# Editing a nanobody against a Burkholderia UPF0303 protein

The target was the UPF0303 protein BamMC406_1480 from Burkholderia ambifaria.

Target sequence: MDIAHDLQSIGAQEQALVFPHFDPARAWALGNRMHALATARGHAIAIDIVTFGQPLFYAALAGATPDNADWVRRKRNVVAHFRRSSYAIGLRMQQAGASLADKHGLPLSDYSPHGGSFPLTVAGAGVIGSITASGLPQRADHEFVVEALCAELGQDYAALALARS

Starting nanobody, numbered sequentially along the chain: EVQLVESGGGVVQPGRSLRLSCAASGFTLSDYAMHWVRQAPGKGLEWIGYIASFRYIKYNPSLKSLVTISRDDSTNTLYLQMNSLRAEDTAIYYCAKDRSGEGSGYYRLYFDYWGKGTLVTVSS

Here is the predicted structure of the unmutated complex.
């Protein structure tokens, strides 16, 4: 029940949070917004924005570790493979009682079905990359990215946020 | 109330193996990264490794060949298998609960709950 509601909400987020266009200047603006938000909240996270393997923004805030960078890589690989947020894929695996390794042949050493990576979608082009945070609990990592995207795109985060639980 | 209770310590001869257990109560073990940490006499804390909420395992590189971490979700129990024990492995061994499923707390040994530890003495 809780998983089904979250999956529905994440679907709505992915449909709504679409860029009309995207370029390195836009990535820089979004990355700095995310950095400012994380700094204001004292989050010890890593922030990553890429398109098709091209890095456009990376920042490690105070307290982030090399392990966070590896979690970023593994989370974004899920988005690259499935074209869906890493949290949605994780919830689907939990719902199915399965692992990515067993169901899809994707090793956990390279794929982390954990919240925090969100598809970078451009109208008319589809998913072209990912926006990722690592270092908070997975629901919070996911929602941090969603919140920052709402601010960047002028969307109402209160309307799109996952239910409190 | 959250509790972590280690067991399986004792005196063991060099070259032998030992398995430690950490029984968790008050939370679901598989929701968090779980860590093993040790403290040799007169030394600081040394992080051994963690198992993430989805079973990804990371070890301290200096100990990787000597240890194996596992868990049993049905009994809410974390394990540390230690092989080819040496006198320098004499220590109090602790399990600890990370605040998240990712395990990044090991970098500063920043965990919200710790067990009381179990003593392993490697002695001929």
């Amino acid at each position: 029940m809780d998983i089904a509601h979250d999956l529905q909400s994440i679907g709505a987020q992915e449909q709504a949070l679409v860029f009309p266009h995207f370029d390195p200047a836009r990535a820089w603006a979004l990355g700095n917004r995310m950095h400012a938000l994380a700094t204001a909240r004292g989050h010890a996270i890593a922030i990553d924005i890429v398109t098709f393997g091209q890095p456009l923004f990376y920042a490690a805030l105070a307290g982030a570790t090399p392990d966070n960078a590896d979690w970023v890589r593994r989370k974004r690989n899920v988005v690259a493979h499935f074209r869906r947020s890493s949290y949605a894929i994780g919830l689907r695996m939990q719902q199915a009682g399965a692992s990515l390794a067993d169901k899809h042949g994707l090793p956990l050493s390279d794929y982390s079905p954990h919240g925090g990576s969100f598809p970078l979608t451009v109208a008319g082009a589809g998913v072209i990359g990912s926006i990722t945070a690592s270092g908070l609990p997975q629901r919070a990592d996911h929602e941090f990215v969603v919140e920052a995207l709402c601010a960047e795109l002028g969307q109402d985060y209160a309307a799109l946020a996952l239910a409190r639980s | 109330e959250v509790q972590l209770v280690e067991s399986g310590g004792g005196v063991v001869q060099p070259g032998r193996s030992l398995r430690l257990s950490c029984a968790a109560s008050g939370f679901t073990l598989s929701d968090y990264a779980m860590h093993w940490v040790r403290q040799a006499p007169g030394k600081g804390l040394e992080w051994i490794g963690y198992i993430a909420s989805f079973r990804y395992i990371k070890y301290n590189p200096s100990l990787k060949s000597l240890v194996t971490i596992s868990r049993d979700d049905s009994t809410n129990t974390l394990y540390l298998q230690m092989n080819s024990l040496r006198a320098e492995d004499t220590a109090i061994y602790y399990c600890a609960k990370d605040r998240s499923g990712e395990g990044s707390g090991y970098y500063r040994l920043y965990f919200d709950y710790w067990g009381k530890g179990t003593l392993v003495t490697v002695s001929s």

All structures and binding changes were computed predictions, and none was measured in the lab.

## 1. S53Q

The replacement S53Q, in the binder's CDR2 loop, left predicted binding essentially unchanged. Glutamine offers hydrogen bonding at a longer reach than serine, but neither version could be placed reliably on the target. The starting design remained the current lead.

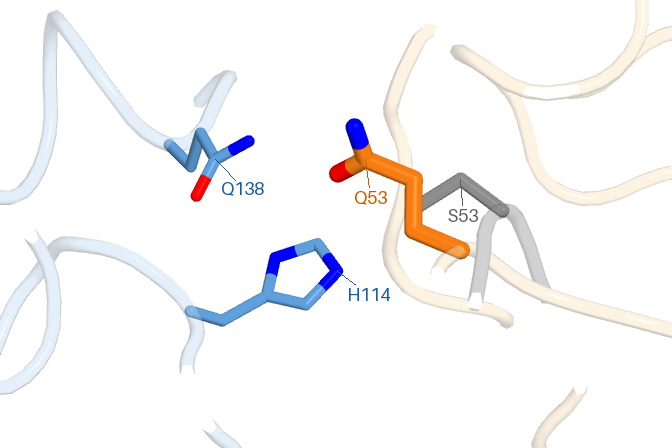
S53Q with target His114 and Gln138, showing the old side chain in gray, the new one in orange and target residues in blue. These views use one predicted model apiece and draw its polar contacts as dashes; only those that persist from model to model count as bonds in the text.

## 2. S53E and E102D

Combining S53E with E102D in CDR3 gave a poorer predicted binder. One replacement added a negative charge and the other shortened an acidic side chain. With no dependable structure before or after, contacts could not explain the decline, and both were dropped.

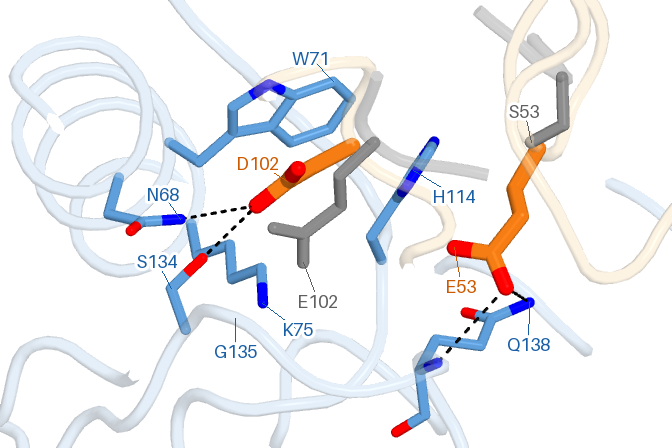
S53E and E102D, with target residues including Trp71, Lys75, His114 and Gln138.

## 3. A52D and F54Y

With A52D and F54Y in CDR2, the nanobody was expected to be a much stronger binder. It now took up a defined position on the target. Binder Asp52 rested against target Trp71, while binder Tyr54 lay against target Gly90, Pro113, His114 and Gln138 and formed hydrogen bonds to Gln94 and Gln138.

Tyrosine keeps phenylalanine's ring and adds a hydroxyl, which plausibly suited a surface bordered by glutamines. The replacements came together, however, so neither could take sole credit. This variant became the current lead.

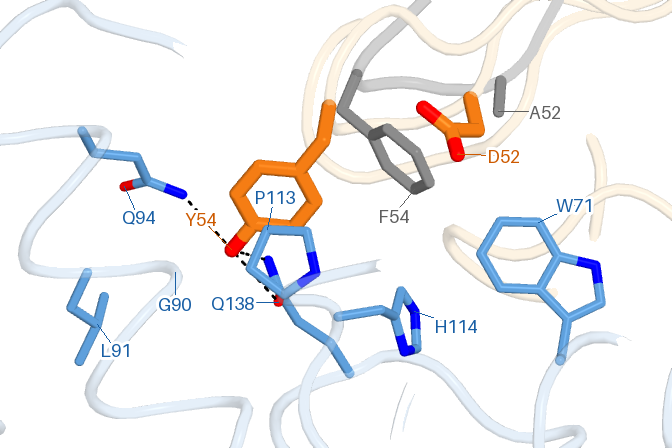
A52D and F54Y, with target residues including Trp71, Gln94, Pro113, His114 and Gln138.

## 4. R99F and G103V

The CDR3 pair R99F and G103V was predicted to be severely damaging. Binder Arg99 had only grazed target Pro137, and the backbone of binder Gly103 had hydrogen-bonded to target Trp71. Afterward, the nanobody's placement was uncertain. Valine may have prevented a backbone shape open to glycine, though exchanging a charged arginine for an aromatic ring could also have disturbed the loop. Neither replacement was kept.

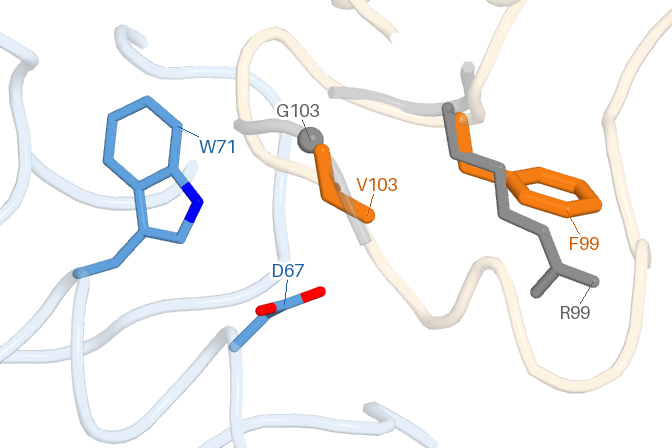
R99F and G103V with target Asp67 and Trp71.

## 5. Y56N and R99F

Predicted binding was sharply reduced when Y56N in CDR2 accompanied R99F. Binder Tyr56 had lain against target Arg74, Leu108 and Ser109, a patch that the smaller asparagine would probably cover poorly. The variant yielded no reliable complex and was set aside. Since R99F appeared here and in the previous variant, it could have contributed to both losses.

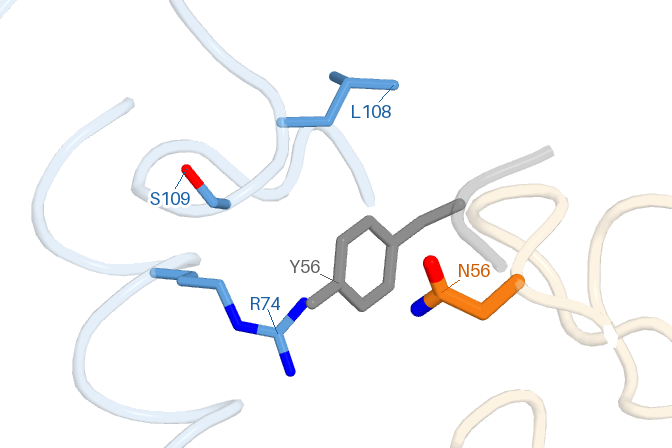
Y56N with target Arg74, Leu108 and Ser109.

## 6. Y54F and E102D

Together, Y54F and E102D were computed to be unfavorable. In the current lead, binder Glu102 touched target Trp71, formed a salt bridge with Lys75, and hydrogen-bonded to His114, Ser134 and the Gly135 backbone. The shorter Asp102 sat against target His114 and Gln138, bonding to the latter's backbone. It lost the salt bridge but stayed near the negative charge of target Asp141.

Binder Phe54 still touched target Gly90, Pro113 and His114, but lacked tyrosine's hydrogen bonds. The whole nanobody shifted, and its new contacts apparently did not compensate. The current lead stood.

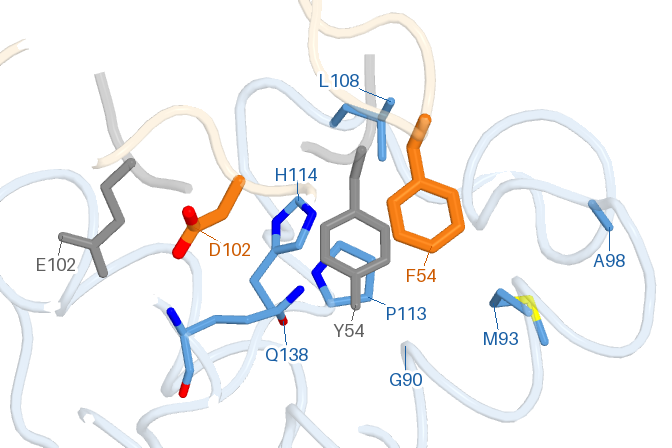
Y54F and E102D, with target residues including Gly90, Met93, Pro113, His114 and Gln138.

## 7. S53Q and Y110E

Pairing S53Q with Y110E in CDR3 produced a slightly better predicted binder. Binder Ser53 had merely brushed target His114, whereas Gln53 reached target Gln138 with a hydrogen bond. Binder position 110 made no consistent target contact with either side chain.

The new bond was a plausible explanation, perhaps available only once the nanobody had a settled position, but an indirect effect of Y110E could not be excluded. Both replacements entered the current lead.

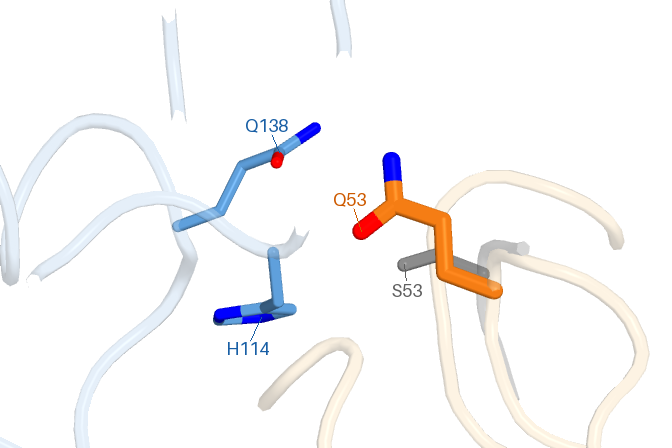
S53Q with target His114 and Gln138.

## 8. S100I and E102M

The CDR3 replacements S100I and E102M were predicted to be tolerated, with no clear gain. Binder Ile100 touched target Leu136 and Pro137, as serine had. Binder Met102 lay against target Trp71, Lys75 and His114 without glutamate's salt bridge or hydrogen bonds.

Elsewhere, binder Asp31 and Asp52 gained hydrogen bonds to target Gln94 and His114, respectively. These bonds, along with relief from repulsion by target Asp141, may have offset the losses. The variant was not carried forward.

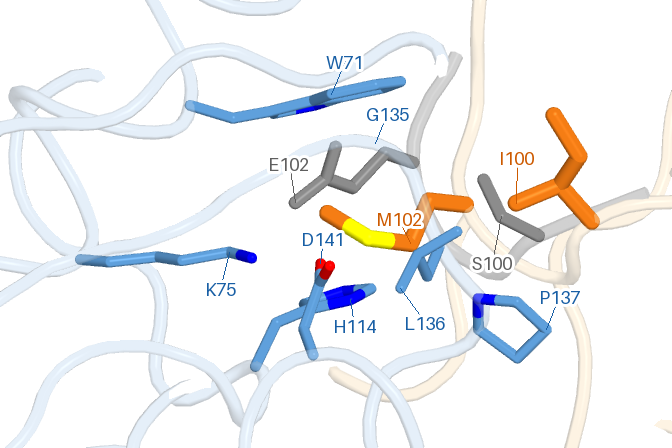
S100I and E102M, with target residues including Trp71, Lys75, Leu136, Pro137 and Asp141.

## 9. D52F and E102K

A variant carrying D52F and E102K was expected to be a far weaker binder. Its position on the target could not be resolved. Lysine put a positive charge where binder Glu102 had paired with target Lys75, so repulsion was a likely factor. Phenylalanine may also have been too bulky where binder Asp52 had met target Trp71. Both were discarded.

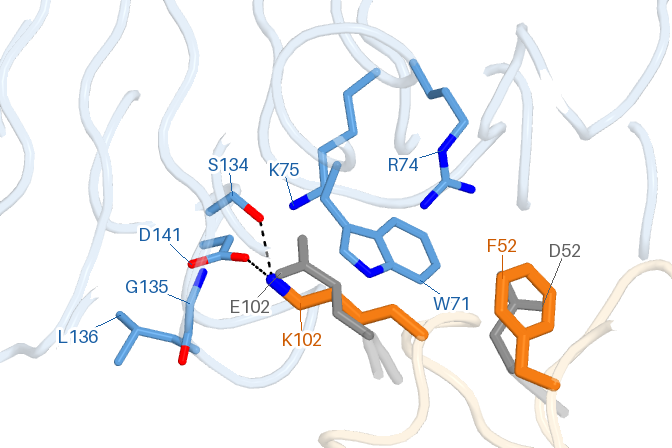
D52F and E102K, with target residues including Trp71, Arg74, Lys75 and Asp141.

## 10. G101L

On its own, G101L in CDR3 was predicted to be advantageous. Binder Gly101 had made only glancing contact with target Trp71 and His114. Leucine supplied a hydrophobic side chain that settled against Trp71, and covering that broad ring probably drove the gain.

The neighbors adjusted too. Binder Tyr54 gained close contact with target Gln94, binder Arg55 met target Ser99, and the backbone of binder Glu102 hydrogen-bonded to target Asn68. Meanwhile, binder Asp52 eased away from Trp71, and Glu102 lost its hold on target His114. This variant became the current lead.

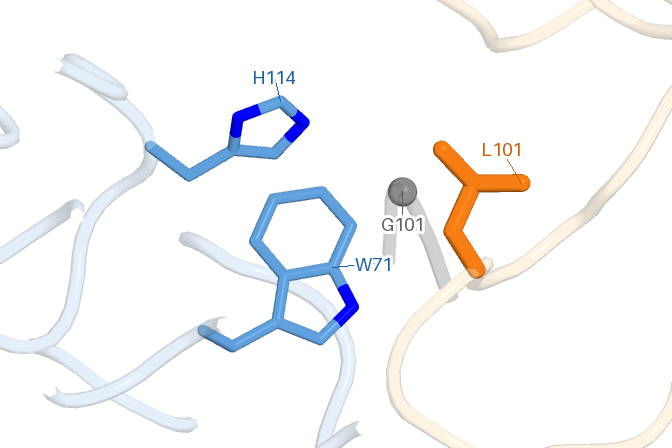
G101L with target Trp71 and His114.

## 11. Y54F and E102D in the Leu101 background

Applied to the updated lead, Y54F and E102D greatly reduced predicted binding. Binder Tyr54 had hydrogen-bonded to target Gln138, and binder Glu102 had reached target Lys75, Ser134 and Gly135. This time no trustworthy arrangement emerged. As in variant 6, the missing hydroxyl, the shorter acid or both could have been responsible. The pair was again left behind.

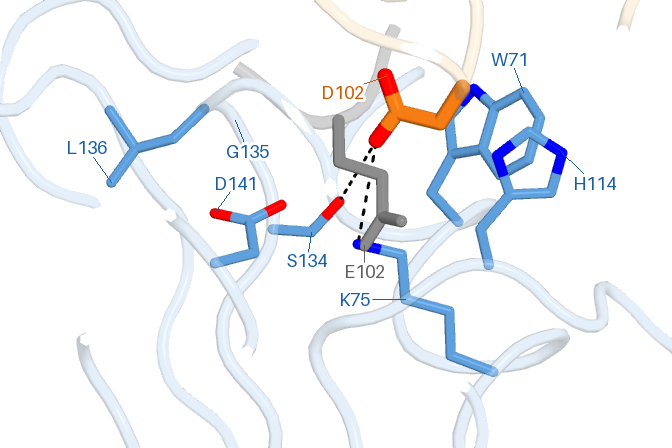
E102D with the old binder overlaid on the new pose, alongside target residues including Trp71, Lys75, Ser134 and Asp141.

## 12. Q53T and Y54L

The adjacent replacements Q53T and Y54L were computed to be highly unfavorable. By this stage binder Gln53 only skimmed target His114 and Gln138, while binder Tyr54 also engaged target Gly90, Gln94 and Pro113. Losing the tyrosine's ring and hydroxyl therefore seemed the likelier cause, although it was not isolated and the variant had no dependable placement. The current lead was retained.

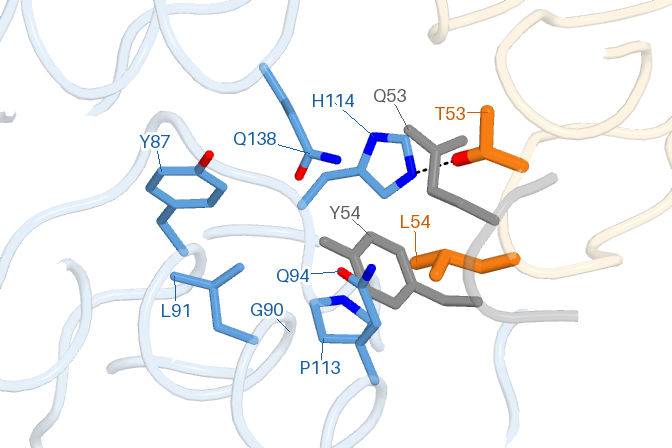
Q53T and Y54L, with target residues including Gly90, Gln94, Pro113, His114 and Gln138.

## 13. Y50L and D52N

Introducing Y50L and D52N into CDR2 made a much poorer predicted binder. Binder Tyr50 had only lightly touched target Trp71, and binder Asp52 had similarly faint contacts with target Trp71 and His114. These contacts did not explain why the modelled complex became so uncertain. Neither replacement was adopted.

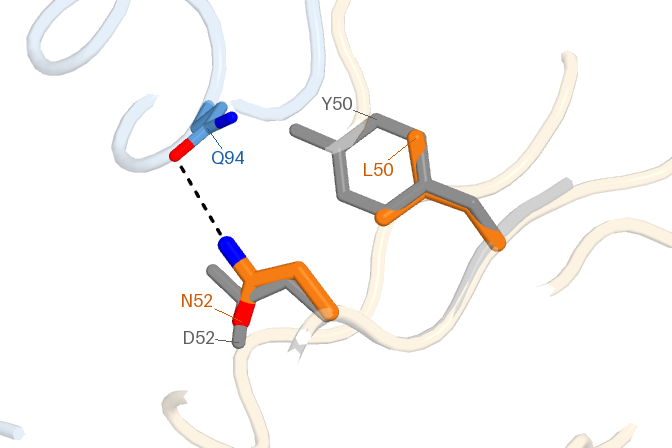
Y50L and D52N with target Gln94, the old binder overlaid on the new pose.

## 14. Y107E

Predicted binding was about the same after Y107E in CDR3. Binder Tyr107 had grazed target Thr65 and Asp67, and glutamate made no lasting contact, suggesting that this position contributed little. Binder Tyr54 also lost its close fit against target Gln138, at no evident cost. The current lead kept Tyr107.

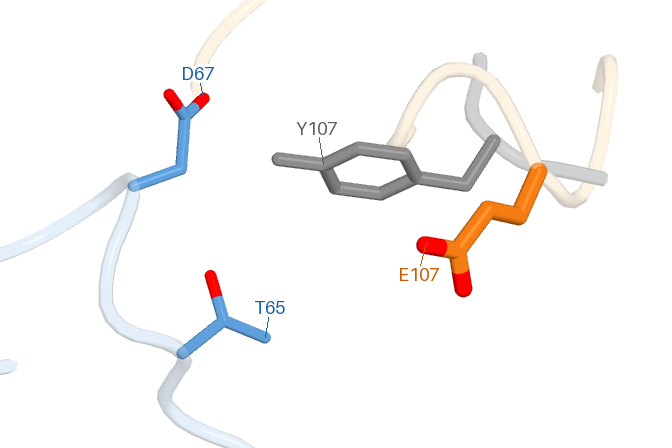
Y107E with target Thr65 and Asp67.

## 15. E102M

Made alone, E102M was predicted to be strongly damaging. Binder Glu102's salt bridge to target Lys75 and its hydrogen bonds to Asn68, Ser134 and Gly135 gave way to a bond from the Met102 backbone to target His114. The nanobody shifted, and its Tyr56 left target Leu108 and Ser109 while meeting Trp71.

Methionine had been tolerated in variant 8, where the binder carried Ile100 and Gly101. Its effect thus appeared to depend on the neighboring loop residues. Glu102 stayed.

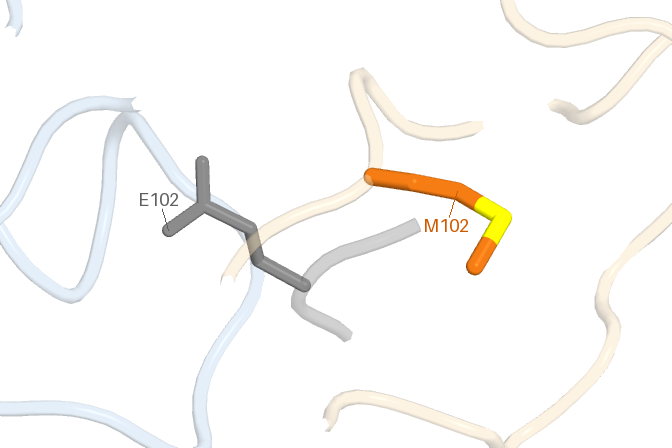
E102M with the old binder overlaid on the new pose and no target residue near enough to draw.

## 16. Y50V

With Y50V alone, the nanobody was expected to be a much weaker binder. It could no longer be positioned reliably, which binder Tyr50's slight contact with target Trp71 did not explain. Both leucine and valine at this position accompanied large losses, so the tyrosine may have supported the shape of the binding loops. The replacement was rejected.

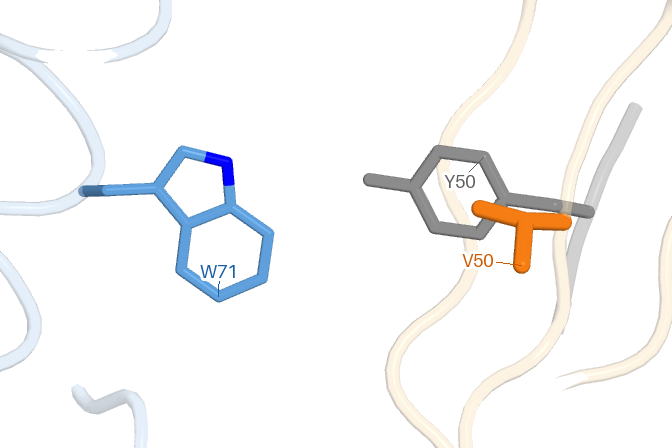
Y50V with target Trp71.

## The final design

The best design was variant 10, carrying A52D, S53Q, F54Y, G101L and Y110E. It was a far better predicted binder than the start, although confidence in its modelled interface was only moderate.

Final sequence: EVQLVESGGGVVQPGRSLRLSCAASGFTLSDYAMHWVRQAPGKGLEWIGYIDQYRYIKYNPSLKSLVTISRDDSTNTLYLQMNSLRAEDTAIYYCAKDRSLEGSGYYRLEFDYWGKGTLVTVSS

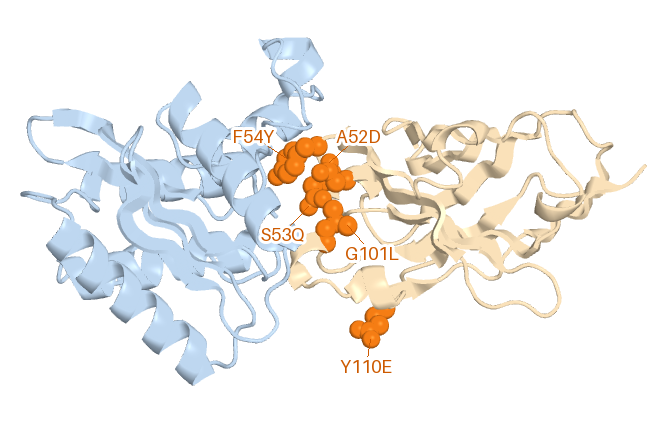
The whole final complex, with the target pale blue, the binder pale orange and side chains that differ from the start as orange spheres.

## What the predictions favored

In the binder's CDR2, the predictions favored Tyr54, whose ring and hydroxyl suited target Gly90, Gln94, Pro113, His114 and Gln138. Beside it, binder Arg55 met target Ser99, and aromatic Tyr56 covered target Arg74, Leu108 and Ser109.

In CDR3, they favored a hydrophobic Leu101 against target Trp71, followed by Glu102, an acid long enough to reach target Lys75, Ser134 and the Gly135 backbone. Binder Ser100 and Tyr106 added hydrogen bonds to the target's Leu136 backbone and Asp67, respectively. Binder positions 107 and 110 both accepted glutamate.

The clearest binder changes to avoid were swapping Tyr50 for a smaller aliphatic residue and placing methionine at 102 beside Ser100 and Leu101. Paired replacements also argued, less directly, against removing Tyr54 or Tyr56, shortening Glu102 or reversing its charge, and replacing Asp52, Arg99 or Gly103 with bulky hydrophobic residues.